Designing an antibody Fv against Tsr0427

The binder covers a patch of Tsr0427, a protein from Cyanophyceae, where two helical stretches and an adjoining loop present hydrophobic side chains among polar and charged ones.

Target sequence: MISKCFDDGPANVILDLSKIEFIDSSGLGILVQLAKKAQERQGQLQIVTNPRVTQTVKLVRLENFLSLQPDLATAIAKISGESPSQ

Starting design: VH: QVQLVQSGAEVKKPGSSVKVSCKASGYTFTSYYMHWVRQAPGQGLEWMGWIDPEDGETQYNEKFKGRVTITADKSTSTAYMELSSLRSEDTAVYYCARLAFPESYWGQGTTVTVSS VL: DIQMTQSPSSLSASVGDRVTITCKASQNIGSAVAWYQQKPGKAPKSLISSFGYLASGVPSRFSGSGSGTDFTLTISSLQPEDFATYFCQQQSGLPDTFGQGTKVEIK

Predicted starting complex, target first:
Amino acid sequence: MISKCFDDGPANVILDLSKIEFIDSSGLGILVQLAKKAQERQGQLQIVTNPRVTQTVKLVRLENFLSLQPDLATAIAKISGESPSQ
Amino acid sequence: QVQLVQSGAEVKKPGSSVKVSCKASGYTFTSYYMHWVRQAPGQGLEWMGWIDPEDGETQYNEKFKGRVTITADKSTSTAYMELSSLRSEDTAVYYCARLAFPESYWGQGTTVTVSS
Amino acid sequence: DIQMTQSPSSLSASVGDRVTITCKASQNIGSAVAWYQQKPGKAPKSLISSFGYLASGVPSRFSGSGSGTDFTLTISSLQPEDFATYFCQQQSGLPDTFGQGTKVEIK
């Protein structure tokens, strides 16, 4: 479903993981694929995270490749503000 | 494009110290950890530690704790590694590296030779 | 510390050969393994990042596979420019640790 949105819909996507308690290697791999697709279409993938998901992302060094935001408002601002960041 | 440029080769006596510099360009210096890795002649790669240039936080490989100090200067986008109490087994090529996803970037290496 | 045991330590192969290099982690590291190529007198260069992600500009004949503790770098058809030493690195925990390297020599 999310992959279809990149192919057929808007270039920018917000993925809300704030209520996820655990993400494993398979989930991290999916996030990498989604971020790669967004880059290929000149869009952004913004991820609303929590401290536990953020820690897992950092352990595998994805924090500079994935755009992690503390809340939905910040994620929306990143898309609207034109200033992509880590 | 990302570049990491290191200071030149050094010849040192046992018991002295060496400080290697690594100037970064082509990216936001404070957004990535800077790692230091060494490689003795004919040997593999050995991680020494990292620094977060944003706040100066460091982590060191316990093997080098007490002898290695890693620092960073935000104003010049330069990281430094100082190794003290040098021994002959510290003879190696020392690399700075931005070890991150999706790919890592390495400096050209600094040869440090420790001999009497 | 997480140990990375790389094998073989060296191999000789001909242009066109399929080459396989393995790394075994001392504990489960998921897919947090990277592979580097190092030519004599040069710094290491990224080949494969975590999750089998091919680094920019790296030919598709290079691939990384595996999860858990057993990982493989494959060169599907060896080329003259692939003569080098290859290292794996685990990125699951500090201190970062590397395999001892595999030297690929062309017959």
């Amino acid at each position: 479903m999310i992959s279809k949105c990149f192919d057929d819909g808007p270039a920018n996507v917000i993925l809300d993981l704030s209520k996820i308690e655990f993400i494993d290697s398979s989930g991290l791999g999916i996030l990498v694929q989604l971020a790669k697709k967004a880059q290929e279409r000149q869009g952004q993938l913004q991820i609303v995270t929590n401290p536990r998901v953020t820690q897992t992302v950092k352990l595998v060094r994805l924090e500079n490749f994935l755009s992690l935001q503390p809340d939905l408002a910040t994620a929306i601002a990143k898309i609207s503000g034109e200033s992509p960041s880590q | 494009q990302v570049q990491l440029v290191q200071s030149g080769a050094e010849v040192k006596k046992p018991g002295s110290s060496v400080k290697v510099s690594c100037k970064a360009s082509g990216y936001t210096f404070t957004s990535y950890y800077m790692h230091w890795v060494r490689q003795a002649p004919g040997q593999g790669l050995e991680w020494m530690g990292w620094i977060d240039p944003e706040d100066g936080e460091t982590q060191y490989n316990e093997k080098f704790k007490g002898r290695v100090t890693i620092t960073a200067d935000k104003s010049t986008s330069t990281a430094y590694m100082e190794l003290s109490s040098l021994r002959s087994e510290d003879t190696a090529v020392y690399y700075c590296a931005r070890l991150a996803f999706p790919e890592s970037y390495w400096g050209q290496g600094t040869t440090v030779t420790v001999s009497s | 510390d997480i140990q990375m045991t790389q094998s073989p330590s060296s191999l000789s192969a001909s242009v066109g050969d399929r080459v396989t290099i393995t790394c075994k982690a001392s504990q489960n590291i998921g897919s947090a393994v990277a592979w580097y190529q190092q030519k004599p007198g040069k710094a290491p260069k990224s080949l494969i990042s975590s999750f089998g992600y091919l680094a920019s500009g790296v030919p598709s004949r290079f691939s990384g596979s595996g999860s858990g503790t057993d990982f493989t770098l494959t060169i599907s058809s060896l080329q003259p420019e692939d003569f080098a030493t290859y290292f794996c690195q685990q990125q699951s925990g500090l201190p970062d640790t590397f395999g001892q390297g595999t030297k690929v020599e062309i017959k």

Every structure here is modeled, and every verdict on binding is a prediction from those models, not a measurement. Binder residues carry VH or VL and are numbered sequentially along each chain; residues without a chain label are the target's.

One helical stretch supplies Ser25, Leu28, Gly29, Val32 and Lys36, and the other Lys58, Leu59 and Val60. The loop runs from Arg61 to Phe65. Each variant is built on and compared with the current lead, initially the starting design.

1. Problem: What does VH L99F/F101K with VL Q89S do to the interaction? Solution: It is predicted to loosen it. In the current lead, VH Phe101 rests against Val32, Leu62 and Phe65, the VH Leu99 backbone hydrogen-bonds to Arg61, and VL Gln89 grazes that arginine. The variant cannot be placed reliably, but lysine plausibly suits the hydrophobic cluster poorly.

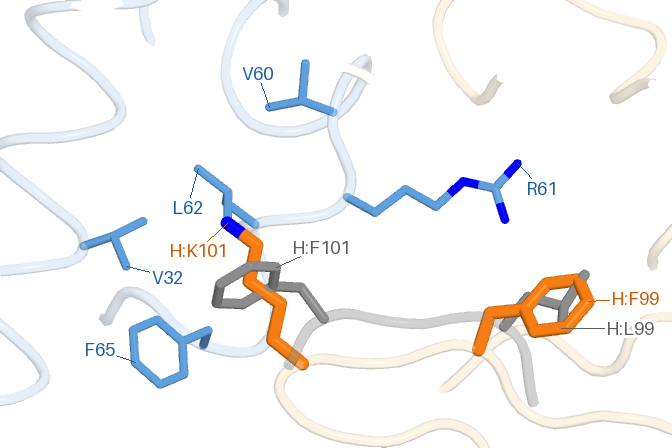
VH F101K/L99F is laid onto the earlier pose near Val32, Arg61, Leu62 and Phe65, with old side chains gray, new ones orange and target residues blue. In every panel, a dashed line is a polar contact in that particular model; some don't hold up in repeat predictions, and the text doesn't count them.

2. Problem: VH Y32P with VL S50T/L94I: keep or toss? Solution: Toss; predicted binding worsens. VH Tyr32 lies against Asn64 beforehand, while VL Ser50 and VL Leu94 only brush Val60 and Arg61, respectively. No dependable pose emerges, though proline removes the aromatic ring and may distort its loop.

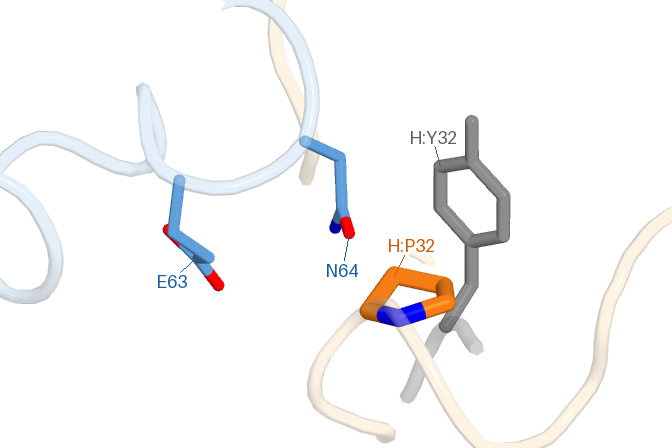
VH Y32P is shown beside Glu63 and Asn64.

3. Problem: Does VH A100D with VL S31G/L94E damage the interface? Solution: No, it is predicted to benefit binding, and this becomes the current lead. VL Gly31 uses its backbone to hydrogen-bond to Ser25, the serine's former partner. VH Asp100 gains faint contact with Arg61 and Asn64, while VL Glu94 has no steady partner. The added acids may complement Arg61's positive charge, but no swap can be credited alone.

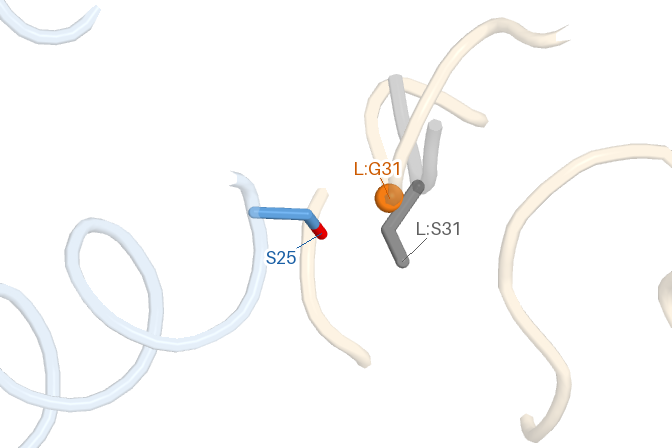
VL S31G is shown beside Ser25.

4. Problem: Good or bad for binding: VH L99F with VL G30W/F51N? Solution: Very bad, by prediction. The current lead's VL Phe51 covers Ser25, Leu28 and Gly29, with VL Gly30 just reaching Ser25. The new pose is uncertain. Asparagine probably cannot replace a broad ring on this helix, and the two bulkier residues may crowd the interface.

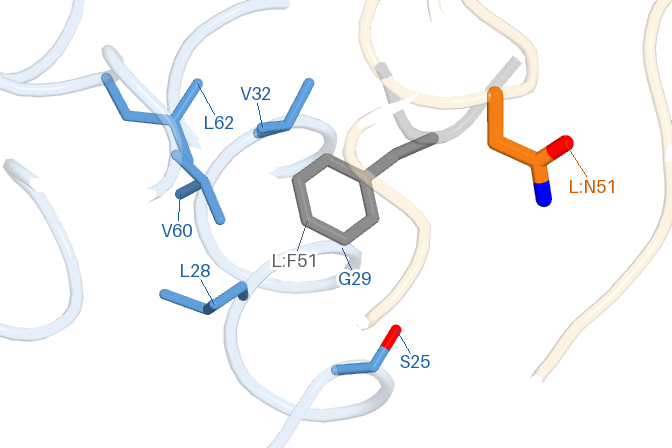
VL F51N is laid onto the earlier pose near Ser25, Leu28, Gly29 and Val32.

5. Problem: What does VH Y33E with VL A32L do to the interaction? Solution: It tightens the modeled interaction, and both swaps carry forward. VL Leu32 nestles against Val60, which alanine scarcely reaches, while VH position 33 has no steady contact before or after. Better hydrophobic filling may outweigh the loss of VH Leu99's backbone bond and VL Gln91's packing at Arg61.

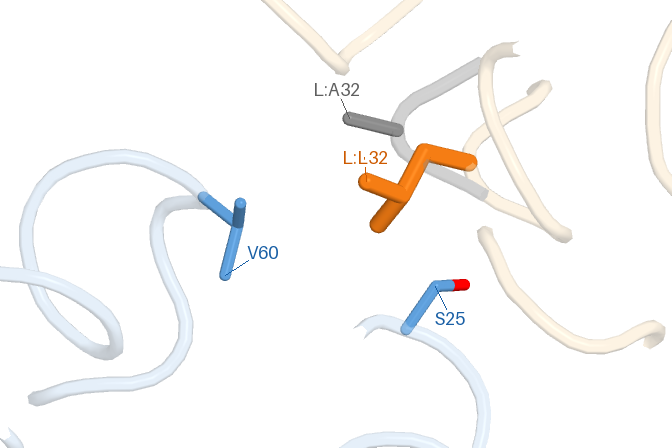
VL A32L is shown with Ser25 and Val60.

6. Problem: VH F101Y with VL I29N: keep or toss? Solution: Toss; computed binding weakens. VH Tyr101 keeps phenylalanine's partners, and VL position 29 loses only a glancing touch on Ser25. Nearby, VL Leu32 trades Val60 for Ser25 and VL Tyr53 leaves Val32. That lost hydrophobic packing may explain the decline, although VH Leu99 regains its bond to Arg61.

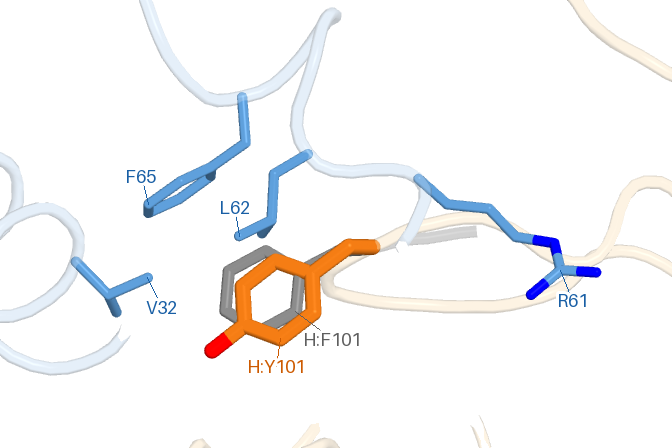
VH F101Y is shown among Val32, Arg61, Leu62 and Phe65.

7. Problem: Does VH D100A with VL L32V/F51T damage the interface? Solution: Yes, binding is expected to suffer greatly. The swaps remove an acid near Arg61, shorten the side chain on Val60 and take the ring off Leu28, Gly29 and Val32. Lost coverage is a reasonable guess, without a trustworthy pose to confirm it.

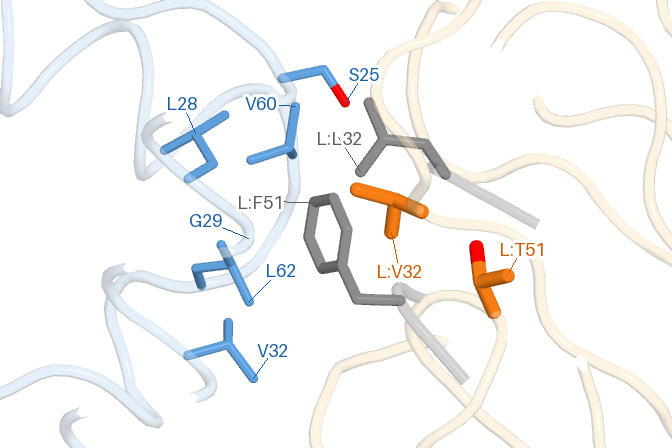
VL F51T/L32V is laid onto the earlier pose near Leu28, Gly29, Val32 and Val60.

8. Problem: Good or bad for binding: VL Q91N/G93R/P95S? Solution: Good, by prediction, and this becomes the current lead. Where glycine has no steady contact, VL Arg93 lies along Lys58, Leu59 and Arg61, hydrogen-bonds to the backbones of the first two, and forms a salt bridge with Glu63. VL Asn91 replaces light contacts with a hydrogen bond to Arg61, and VL Ser95 stays off the target. VH Leu99 and VH Phe101 also engage Arg61, and VL Glu94 meets Leu59. These gains apparently outweigh bringing two arginines close.

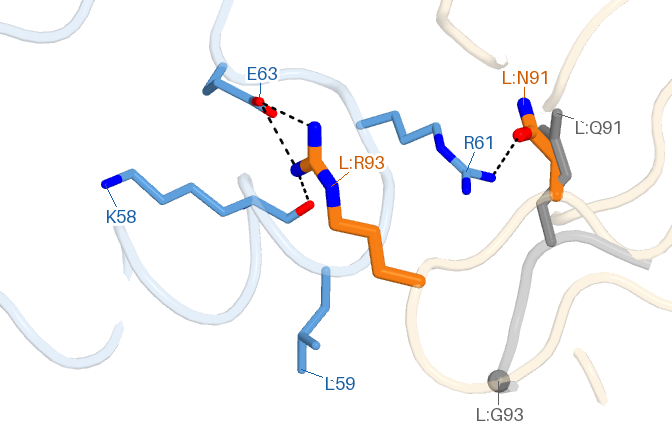
VL G93R/Q91N is shown with Lys58, Leu59, Arg61 and Glu63, the old binder laid onto the new pose.

9. Problem: What does VH L99F with VL R93Q do to the interaction? Solution: It is predicted to loosen it. VL Gln93 keeps none of arginine's contacts, and VH Phe99 leans on Arg61 instead of hydrogen-bonding to it. Glutamine, shorter and neutral, probably lacks the reach and charge to link the Lys58 backbone and Glu63.

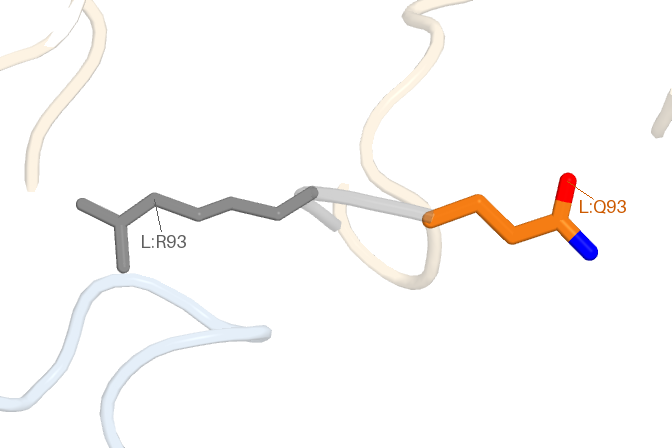
VL R93Q is shown with the old binder laid onto the new pose and no target residue close enough to draw.

10. Problem: VL N91Q/E94L: keep or toss? Solution: Toss; modeled binding worsens. VL Gln91 loses asparagine's hydrogen bond to Arg61, and VL Arg93 no longer rests on Lys58, although VL Leu94 still meets Leu59. The longer amide may fit less well, and losing a negative charge may also matter.

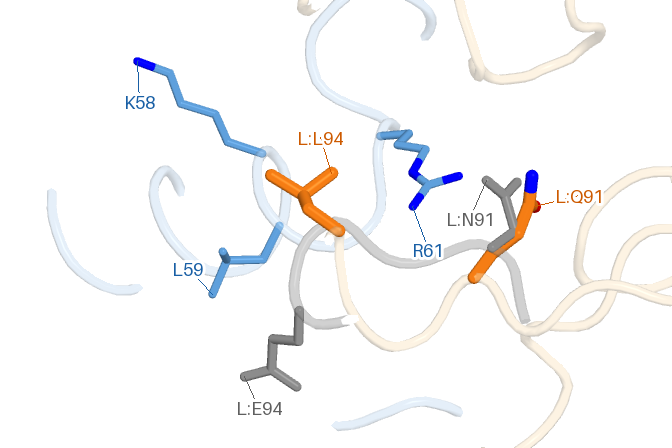
VL N91Q/E94L is shown with Lys58, Leu59 and Arg61.

11. Problem: Does VL F51T/N91D/E94A damage the interface? Solution: Yes, predicted binding suffers badly. The binder adopts a different pose, with VL Thr51 off the target. VL Asp91 pairs with Lys36 instead of Arg61, and VL Ala94 meets Glu40 instead of Leu59. The new salt bridge seems poor compensation for the original fit.

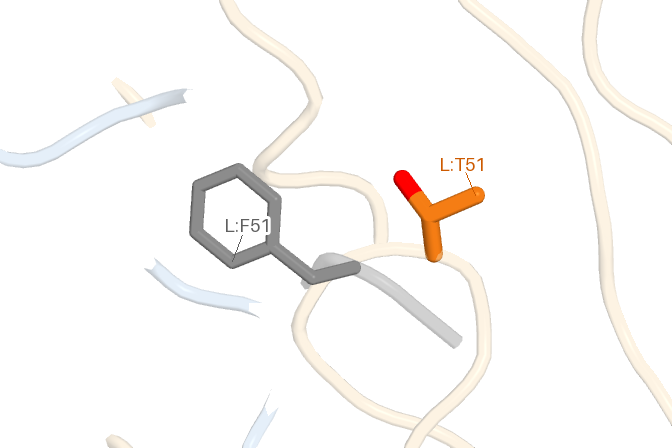
VL F51T is shown with the old binder laid onto the new pose and no target residue within drawing range.

12. Problem: Good or bad for binding: VH Y32H/D100I with VL R93N? Solution: Bad, as computed. VH His32 exchanges Asn64 for contact with Arg61 and a hydrogen bond to Glu63, while VH Ile100 settles against Arg61 and Asn64. However, VL Asn93 only skims Leu59 and Arg61, and VH Glu33 now sits near Glu63. The lost arginine network and repulsion between acids plausibly outweigh the gains.

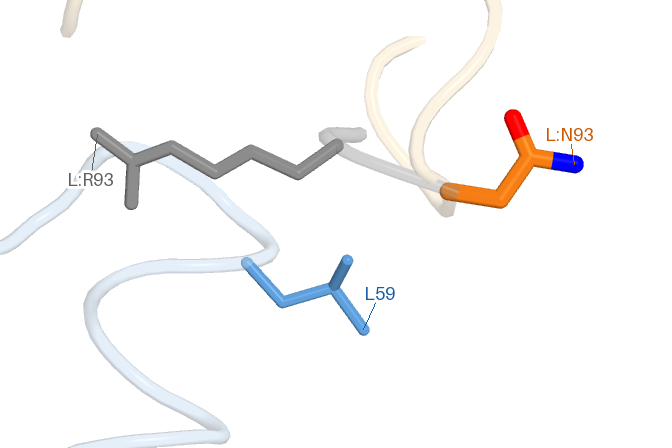
VL R93N is shown near Leu59, the old binder laid onto the new pose.

13. Problem: What does VH D100Q with VL Y53L/D96Q do to the interaction? Solution: It greatly loosens the modeled interaction. VL Gln96 gives up aspartate's salt bridge to Arg61, and VL Leu53 keeps Lys36 and Phe65 but loses Val32. VH Gln100 gains closer contact with Arg61 and a hydrogen bond to Glu63. Removing two acids around Arg61 is a likely cost, alongside the lost ring.

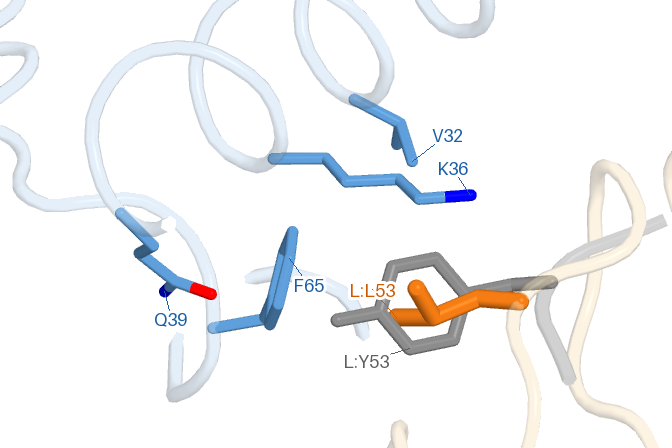
VL Y53L is shown with Val32, Lys36, Gln39 and Phe65.

14. Problem: VH D100A with VL V33L/E94L: keep or toss? Solution: Toss; binding is expected to worsen. The pose shifts, moving VL position 94 from Leu59 to Glu40 and VH position 100 from Arg61 toward Gln33. Hydrogen bonds to Arg61 and Lys58 disappear, while VL position 33 stays out of contact. The two acids may help orient the binder.

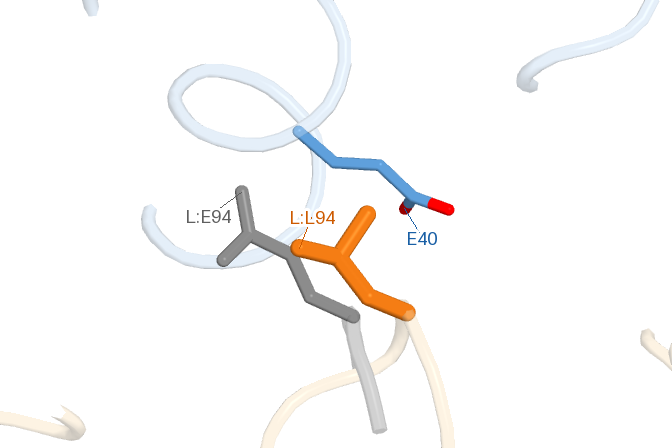
VL E94L is shown near Glu40, the old binder laid onto the new pose.

15. Problem: Does VL G30D/Y53F/E94L damage the interface? Solution: Yes, binding is predicted to suffer. VL Phe53 and VL Leu94 keep their predecessors' partners. VL Asp30 presses closer to Ser25, while VL Gly31 loses its backbone bond there. These modest changes do not clearly explain the result.

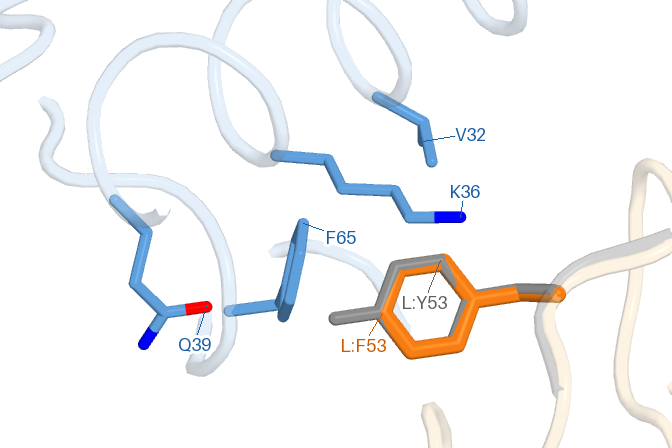
VL Y53F is shown with Val32, Lys36, Gln39 and Phe65.

16. Problem: Good or bad for binding: VL G30Q/E94L? Solution: Very bad, as modeled. The binder shifts, taking VL position 30 from Ser25 to Phe65 and VL position 94 from Leu59 to the edge of Glu40. Its backbone hydrogen bonds to Ser25 and Arg61 vanish. Glycine may allow a loop shape that larger residues disfavor.

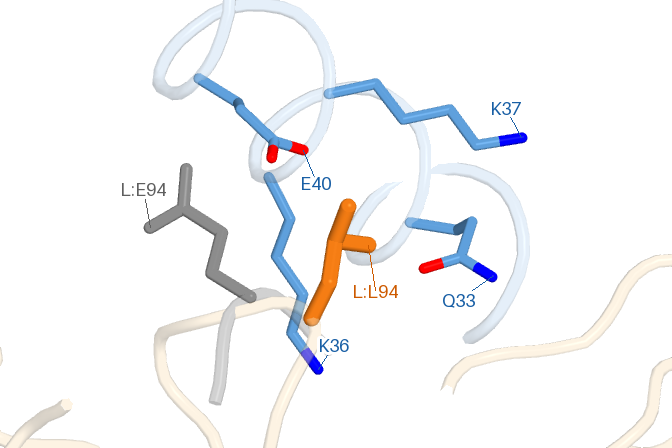
VL E94L is shown near Gln33, Lys36, Lys37 and Glu40, the old binder laid onto the new pose.

17. Problem: What does VL G30T/F51T/S92D do to the interaction? Solution: It is predicted to loosen it sharply. VL Thr51 loses the ring's hold on Leu28, Gly29 and Val32, and the backbone bonds to Ser25 and Arg61 go too. VL Asp92 sits closer to Leu59 and VL Thr30 brushes the surface around Ser25, but such contacts seem no substitute for aromatic packing.

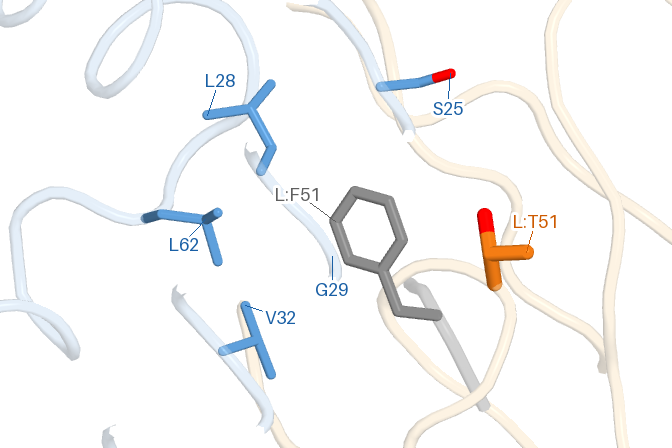
VL F51T is shown with Ser25, Leu28, Gly29, Val32 and Leu62.

18. Problem: VH D100E/F101Y with VL F51H: keep or toss? Solution: Toss; computed binding is far worse. The acid near Arg61 lengthens, and the two phenylalanines flanking Val32 both become more polar. The model cannot settle on a pose, but burying polar groups on this hydrophobic surface is probably costly.

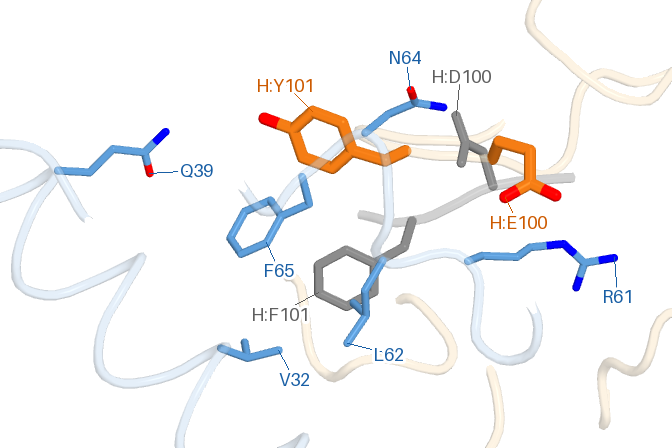
VH F101Y/D100E is laid onto the earlier pose near Val32, Arg61, Leu62, Asn64 and Phe65.

The best design is variant 8, which carries VH Y33E/A100D and VL S31G/A32L/Q91N/G93R/L94E/P95S. Its predicted binding is far better than the starting design's, and its interface is modeled with confidence.

Final design: VH: QVQLVQSGAEVKKPGSSVKVSCKASGYTFTSYEMHWVRQAPGQGLEWMGWIDPEDGETQYNEKFKGRVTITADKSTSTAYMELSSLRSEDTAVYYCARLDFPESYWGQGTTVTVSS VL: DIQMTQSPSSLSASVGDRVTITCKASQNIGGLVAWYQQKPGKAPKSLISSFGYLASGVPSRFSGSGSGTDFTLTISSLQPEDFATYFCQQNSRESDTFGQGTKVEIK

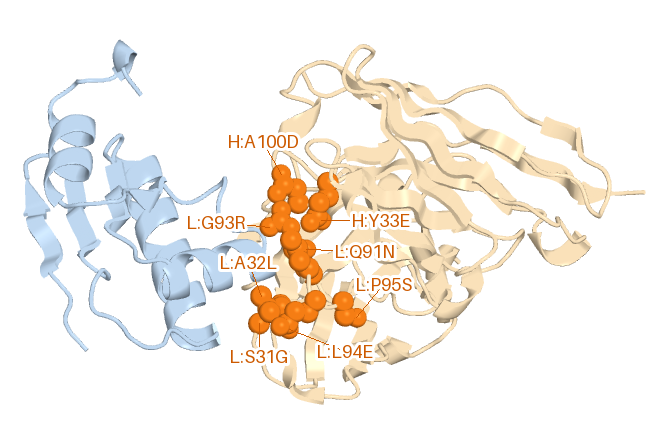
The final complex shows the target in pale blue and the binder in pale orange, with side chains that differ from the start as orange spheres.

On this target's hydrophobic surface, the predictions favor aromatic rings: VL Phe51 over Leu28, Gly29 and Val32, VH Phe101 against Val32, Leu62 and Phe65, and VL Tyr53 across Val32, Lys36 and Phe65. VL Leu32 fills the space at Val60, VH Tyr32 covers Asn64, and the VL Gly31 backbone bonds to Ser25.

Around Arg61, they favor well-placed polar partners: an acid at VL position 96, a short amide at VL position 91 and the backbone of VH Leu99. The long, positive VL Arg93 links the Lys58 and Leu59 backbones to Glu63, with VL Glu94 alongside on Leu59.

Because the swaps always come in groups, each preference is an inference. The clearest warning is against smaller or more polar residues at VL Phe51, since every variant with one has far worse predicted binding. The predictions also disfavor variants that make VH Phe101 more polar, enlarge VL Gly30 or VH Leu99, shorten VL Arg93, or remove the acids at VL positions 94 and 96 or VH position 100.